Student: The target is a DUF427 domain-containing protein from Flavobacteriaceae: MKYRASWNGEILAESSEIKEIEGNKYFPQNSLNKQFFKETETHTTCSWKGKASYFNIDVAGKTNKMAAWYYPNPTPLAKEIKDYVAFWKGVEITEEG

The starting nanobody, numbered sequentially, is: QVQLQESGGGLVAAGGSLRLSCAASGNSISIYDVGWYRQAPGKERELVASILTSGRGFYADSVKGRFTISRDNAKNTVYLAMASLKPEDTAVYYCAAELALPPPMRRPGGDEYLYWGQGTQVTVSS

Computed backbone of the complex, before any changes:
């Protein structure tokens, strides 16, 4: 099943290699259109997944702050999603046939 | 806001089994992800299993296939079934609860935002 993440008229990521955890679709790093992603210094922590890092999404001069997250150094329990990227804040996830 | 009490520890021979219980009070366990941690003498505390509100469990490699985490929300209790126990499983076992929030809503920083039980000793003799 292929999924697509979109925002402000652009495709941010598209992949059939999705991991789904807690209702979030996690995209592999190699599926990202990286020109739209900007690293931040914001972090949050989940006890079983580890410390999340965040991207801002920049499309056509507009910024969606902290709209994507990933775990660069997950706990051993969450190693399967290391570096996979999930989205919120109005990023649309659609199933593509 | 949730209080946790572990039970079920004890002395067991290698190859044996135990079931630990983590009984919650003061709030429903159903809204928490719950983890089991262990700390052997002179070692850092380590997370060995976690169970999500959905009932899906995750395990450290050192216990995968031998330990099973489960939850019974009606009894407000989380369990850790431990089988094929080894001397290296000897430790104080703690349960801890964290609200099951999306990552952007999770706490900054470390584990000081977890609700911890007091621990139960598991000793596996060779």
């Amino acid at each position: 099943m292929k999924y697509r993440a979109s925002w402000n008229g652009e495709i941010l990521a598209e992949s059939s290699e999705i991991k789904e955890i807690e209702g979030n679709k996690y995209f592999p790093q190699n599926s990202l259109n990286k020109q739209f992603f900007k690293e931040t210094e914001t972090h949050t922590t989940c006890s079983w997944k580890g410390k999340a890092s965040y991207f801002n999404i920049d499309v056509a001069g507009k910024t969606n702050k902290m709209a994507a997250w990933y775990y660069p150094n997950p706990t051993p329990l969450a190693k399967e999603i290391k570096d996979y990227v999930a989205f919120w804040k109005g990023v649309e996830i659609t199933e593509e046939g | 806001q949730v209080q946790l009490q572990e039970s079920g520890g004890g002395l067991v021979a290698a190859g044996g089994s135990l079931r630990l219980s983590c009984a919650a009070s003061g709030n429903s366990i159903s809204i928490y992800d719950v983890g089991w941690y262990r700390q052997a003498p002179g070692k850092e505390r380590e997370l060995v299993a976690s169970i999500l509100t959905s009932g899906r469990g995750f395990y450290a490699d050192s216990v995968k296939g031998r330990f099973t985490i489960s939850r019974d929300n009606a009894k407000n209790t989380v369990y850790l079934a431990m089988a094929s126990l080894k001397p290296e499983d000897t430790a104080v076992y703690y349960c801890a609860a964290e609200l099951a929030l999306p990552p952007p809503m999770r706490r900054p920083g470390g584990d000081e935002y977890l609700y911890w039980g007091q621990g139960t000793q598991v000793t596996v003799s060779s």

Tutor: All structures and binding outcomes here are computational estimates, and none has been measured.

Student: Does predicted binding rise after E98F?

Tutor: No, it falls. Glu98 in the binder's CDR3 packs against target Ser47 and hydrogen-bonds to both its backbone and side chain. Phenylalanine cannot make those bonds, which may be why the mutant has no reliable pose.

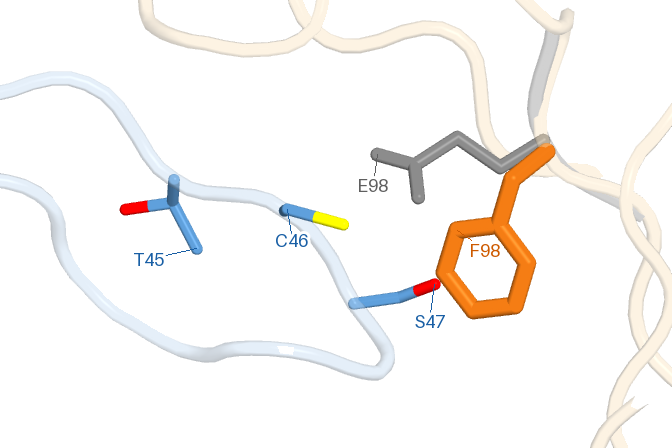
E98F on the earlier pose near Thr45, Cys46 and Ser47, with the old side chain gray, the new one orange and target residues blue. Only one of the repeated predictions is pictured each time, with dashes for its possible hydrogen bonds; the discussion ignores those that don't recur across predictions.

Student: How does P104Y fare against the working design?

Tutor: It is predicted to fare worse. Pro104 in CDR3 nestles against the target's Tyr54, Trp69 and Trp88, whereas the mutant cannot be placed with confidence. That aromatic patch probably suits a compact, rigid ring better than a long one.

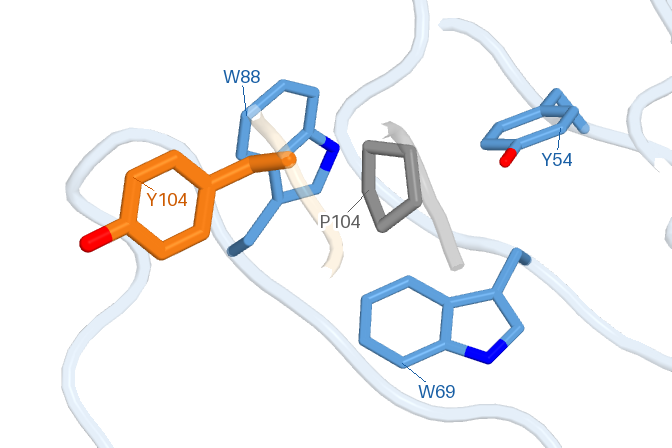
P104Y on the earlier pose, with target Tyr54, Trp69 and Trp88.

Student: Is R56Q a predicted gain, a loss or neutral?

Tutor: A loss. Arg56 in CDR2 hydrogen-bonds to the backbone of target Glu20. Glutamine is shorter and uncharged, perhaps a poorer partner for this acidic stretch, and the pose becomes uncertain.

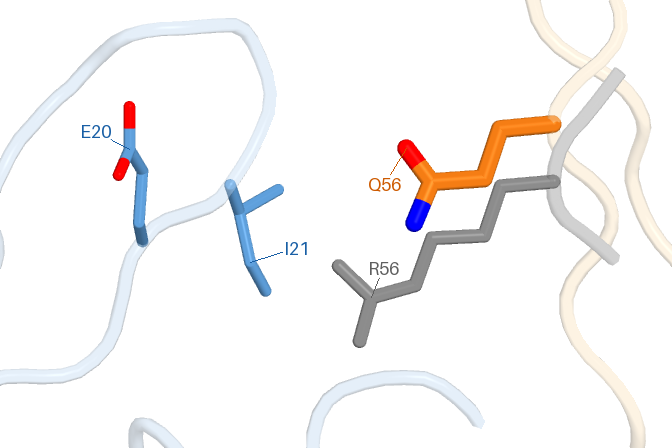
R56Q beside target Glu20 and Ile21.

Student: Is F58L with G109E an improvement or a regression?

Tutor: Neither; it is predicted to perform on par. In CDR2, Leu58 keeps phenylalanine's packing against target Trp48 and Leu77. In CDR3, Gly109 only grazes target Thr45, while Glu109 reaches target Lys51 for packing and a salt bridge. The effects could both be small or could cancel, and neither mutation is kept.

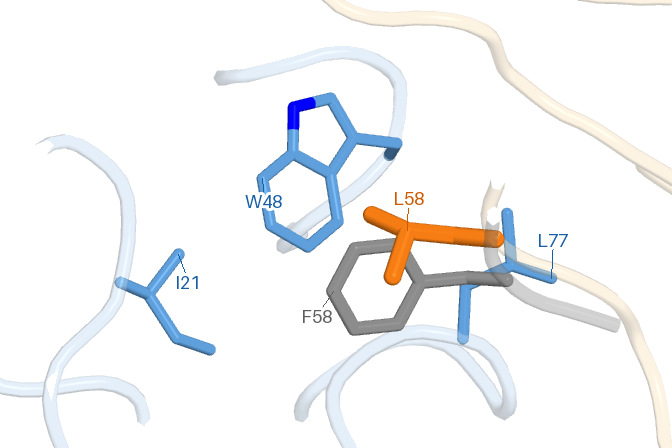
F58L with target Ile21, Trp48 and Leu77.

Student: Does E98W with P104I leave binding unchanged?

Tutor: No, predicted binding goes down, and no dependable pose emerges. Tryptophan cannot reproduce Glu98's hydrogen bonds to target Ser47, and isoleucine replaces the proline ring on the aromatic patch. Either could be responsible.

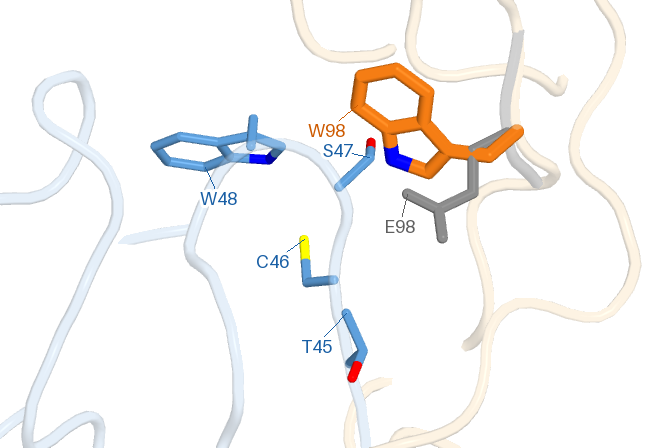
E98W on the earlier pose, with target Thr45, Cys46, Ser47 and Trp48.

Student: Could D33N give the binder a tighter hold?

Tutor: Yes, the predicted hold is tighter. Asp33 in CDR1 puts a negative charge close to target Glu22. Asparagine, similar in size but neutral, lightly touches Glu22 and Trp48, so relief of repulsion is the likely benefit. Binder Gly109 also gains a backbone-to-backbone hydrogen bond with target His43. This mutant becomes the working design.

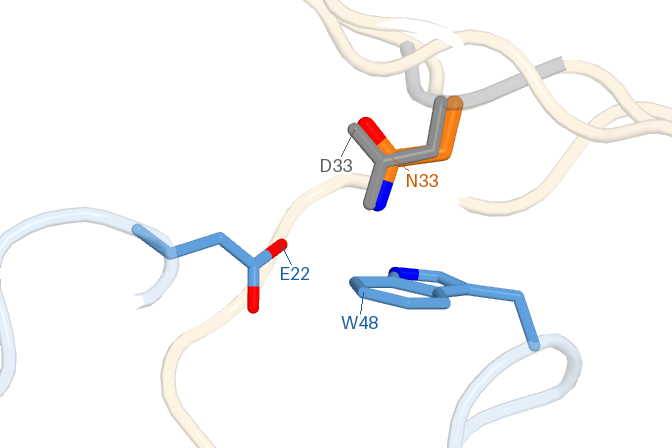
D33N beside target Glu22 and Trp48.

Student: Does binding rise after G110H?

Tutor: No, it is predicted to fall sharply, leaving the pose unresolved. Gly110 in CDR3 merely brushes target Thr45, so contacts explain little. The loop may need a backbone shape that glycine adopts easily.

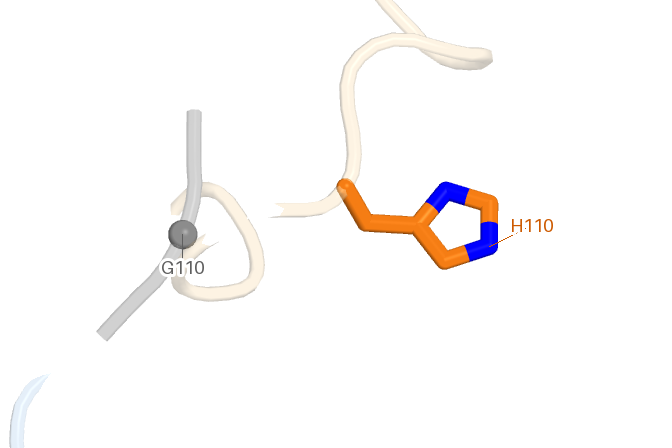
G110H on the earlier pose, with no target residue close enough to draw.

Student: How does F58Y with A100R fare?

Tutor: Worse, by prediction. Tyr58 keeps target Trp48 and Leu77 but loses the contact Phe58 makes with Ile21 in the working design. In CDR3, Ala100 has no steady partner, while Arg100 forms a salt bridge with target Glu22 and hydrogen-bonds to its backbone.

The pose also shifts. Binder Pro108 gains packing on target Tyr54 and Trp69 and a backbone hydrogen bond to Tyr71. Meanwhile Arg56 loses its bond to target Glu20, and binder Pro103 loses its backbone bonds to target Thr44 and Tyr54. The new contacts apparently do not repay the losses.

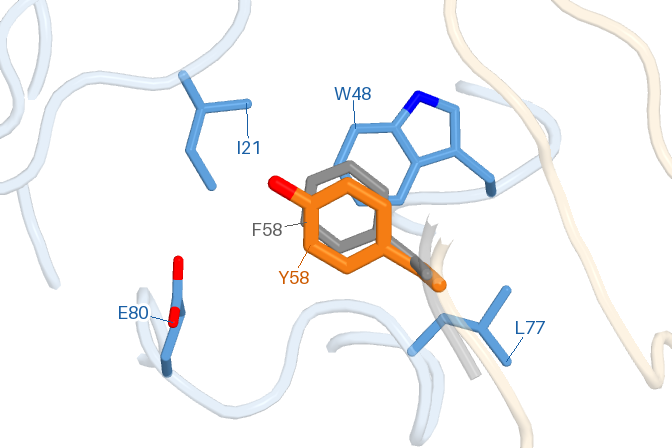
F58Y with target Ile21, Trp48, Leu77 and Glu80.

Student: Is S50L with R56W a gain, a loss or neutral?

Tutor: A large predicted loss, with no trustworthy pose. Ser50 in CDR2 rests against target Trp48, where leucine may be too bulky. Tryptophan removes the arginine that bonds to target Glu20 and, in the working design, forms a salt bridge with Glu80. Their separate costs are unknown.

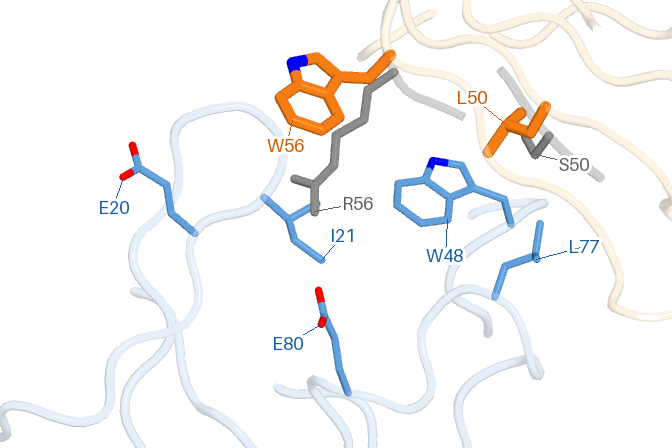
S50L and R56W with target Glu20, Ile21, Trp48, Leu77 and Glu80.

Student: Is P103G an improvement or a regression?

Tutor: A predicted improvement, and it joins D33N in the working design. Pro103 in CDR3 packs against target Trp69 and makes backbone hydrogen bonds to Thr44 and Tyr54, yet Gly103 only skims Asn24, Trp69 and Trp88. Those contacts alone do not explain the gain. Glycine may let the loop settle differently: binder Arg106 moves its packing from target Thr44 to Thr45 and no longer sits near the like charge of Lys49.

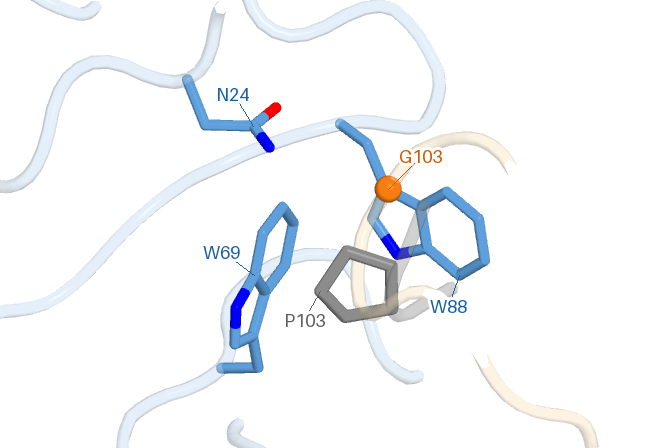
P103G with target Asn24, Trp69 and Trp88, the old binder laid onto the new pose.

Student: Does N33S with P108S leave binding unchanged?

Tutor: No, computed binding goes down. In the working design Asn33 hydrogen-bonds to target Glu22, which the shorter serine hardly reaches. Ser108 in CDR3 gives up proline's packing against target Thr44. Either loss could matter, and a new backbone bond between binder Arg107 and target Thr45 does not seem to compensate.

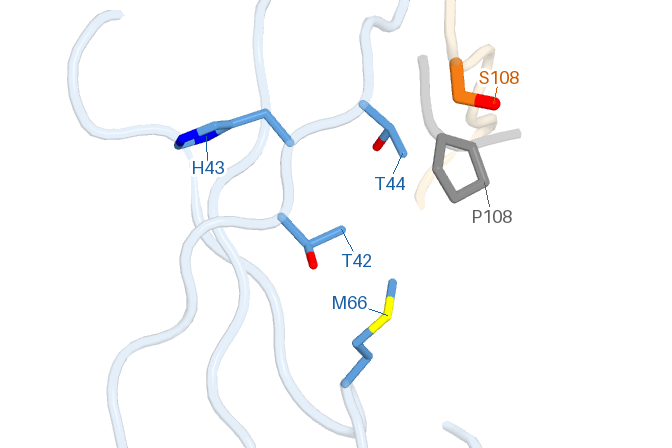
P108S near target Thr42, His43, Thr44 and Met66.

Student: Could F58Y alone give a tighter hold?

Tutor: No, the modelled hold is looser. Tyrosine again keeps target Trp48 and Leu77 but loses Ile21. Its added hydroxyl probably sits poorly among these hydrophobic side chains.

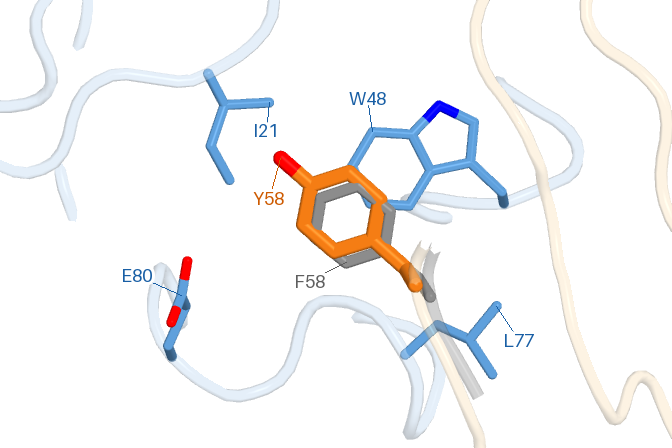
F58Y among target Ile21, Trp48, Leu77 and Glu80.

Student: Does binding rise after S54D?

Tutor: No, it falls in the prediction. Neither serine nor aspartate at this CDR2 position touches the target consistently, so the contacts offer no explanation.

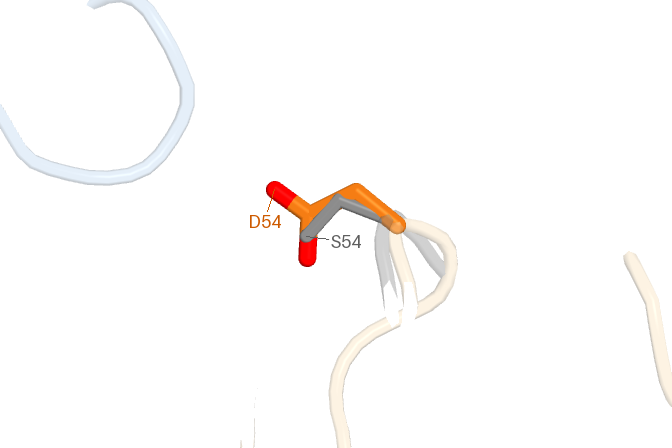
S54D, with no target residue near enough to show.

Student: How does F58L with P102E fare?

Tutor: It is predicted to fare much worse. Leu58 retains target Trp48 and Leu77 but not Ile21, and Glu102 in CDR3 loses proline's faint contact with target Trp88. Binder Ser50 also comes off Trp48, and Arg106 off target Thr45. F58L appeared earlier in a neutral pair, which casts suspicion on P102E, but that was a different background.

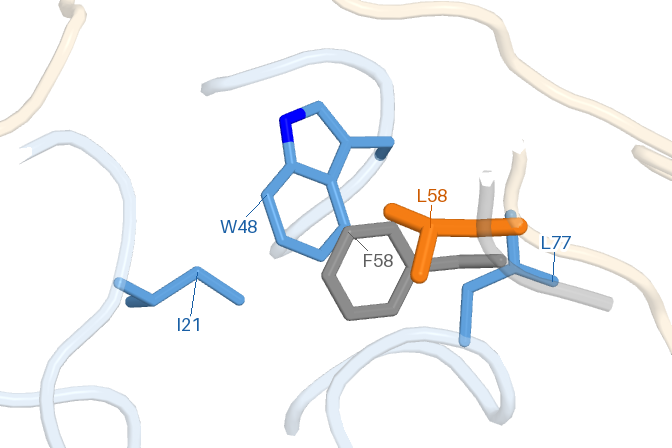
F58L beside target Ile21, Trp48 and Leu77.

Student: Is R56K with P104W a gain, a loss or neutral?

Tutor: A large predicted loss, and the binder's placement becomes uncertain. Lysine keeps the positive charge but may not reproduce arginine's salt bridge to target Glu80. Tryptophan may crowd the aromatic patch where Pro104 sits. The blame cannot be divided.

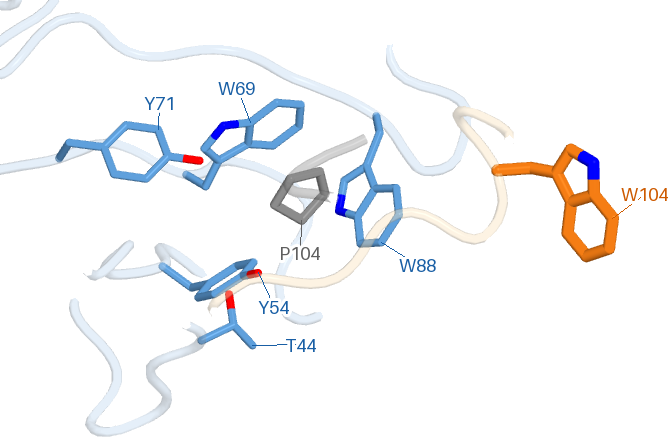
P104W on the earlier pose, with target Thr44, Tyr54, Trp69, Tyr71 and Trp88.

Student: Is S54D with F58Y an improvement or a regression?

Tutor: A steep predicted regression. Asp54 still finds no steady partner, and Tyr58 again loses target Ile21. Each is unfavorable alone in this working design, and their costs appear to accumulate.

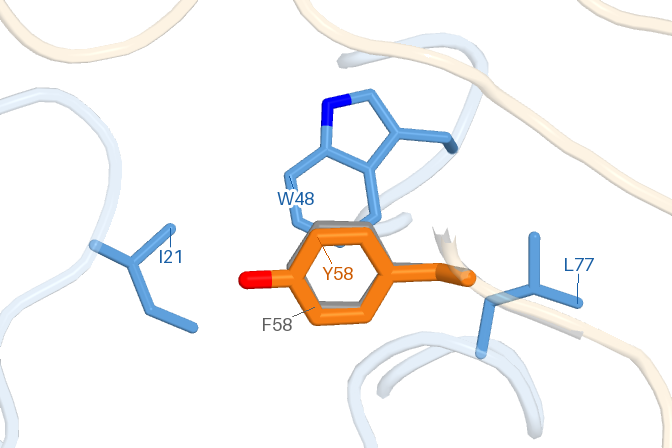
F58Y next to target Ile21, Trp48 and Leu77.

Student: Does F58T leave binding unchanged?

Tutor: No, predicted binding drops a long way, with no convincing pose. Phe58 spans target Ile21, Trp48 and Leu77, and threonine is probably too small and polar to cover that surface.

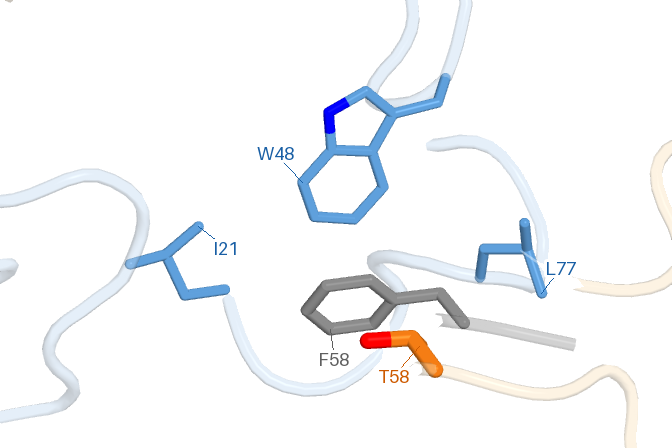
F58T with target Ile21, Trp48 and Leu77.

Student: Could L52T with S54D give a tighter hold?

Tutor: Yes, a tighter hold is predicted, and both mutations are kept. Thr52 in CDR2 packs against target Glu22 and Trp48 as leucine does, while Asp54 now just brushes Glu22. A smaller, polar residue may suit the spot beside that charged side chain. Since S54D alone is unfavorable, the gain presumably comes from L52T or from the pairing, but there is no L52T-only mutant to settle it.

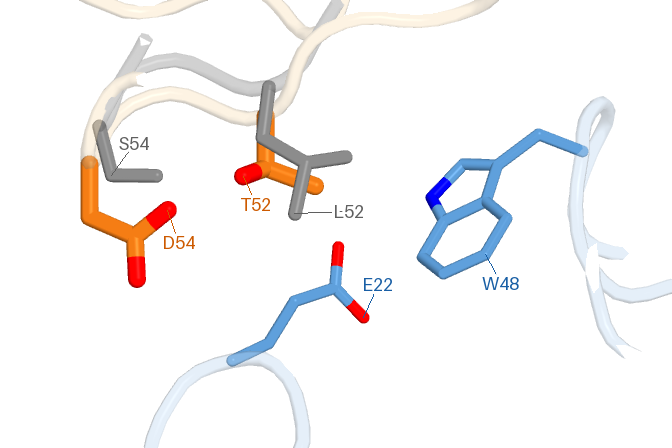
L52T and S54D with target Glu22 and Trp48.

Student: Which design comes out best overall?

Tutor: The one carrying D33N, L52T, S54D and P103G. It has a confidently modelled interface and is predicted to bind far better than the start: QVQLQESGGGLVAAGGSLRLSCAASGNSISIYNVGWYRQAPGKERELVASITTDGRGFYADSVKGRFTISRDNAKNTVYLAMASLKPEDTAVYYCAAELALPGPMRRPGGDEYLYWGQGTQVTVSS

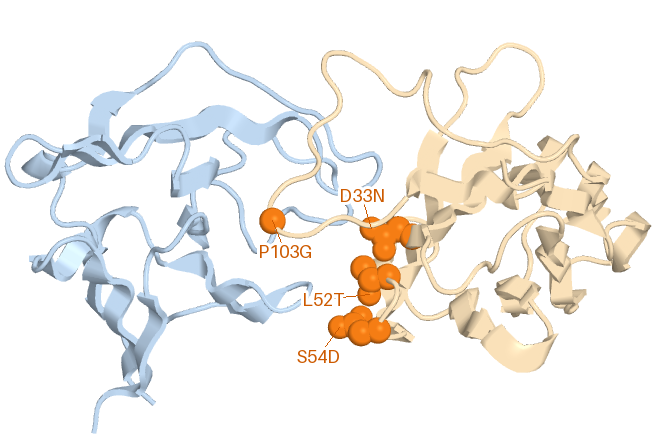
The final complex, with the target pale blue, the binder pale orange and the side chains that differ from the start as orange spheres.

Student: What does this target want from a binder?

Tutor: The predictions favor covering target Trp48 with the binder's Leu47, Ser50, Thr52 and Phe58, with that phenylalanine also reaching Ile21 and Leu77. They favor Glu98 hydrogen-bonding to target Ser47, backed by packing from binder Met105 and Leu114 on target Cys46 and Ser47 respectively. Compact Pro104 suits the target's Tyr54, Trp69 and Trp88, and CDR3 does better with glycine at 103 and 110.

Among polar contacts, they favor neutral Asn33 facing target Glu22, and Arg56 engaging target Glu20 and Glu80. Framework Asp61 keeps a salt bridge to target Lys79, though no mutant probes it.

They disfavor a negative charge at binder position 33, aromatic side chains at 98 or 104, tyrosine or threonine at 58, and replacing Arg56. An extra salt bridge is no guarantee of a predicted gain.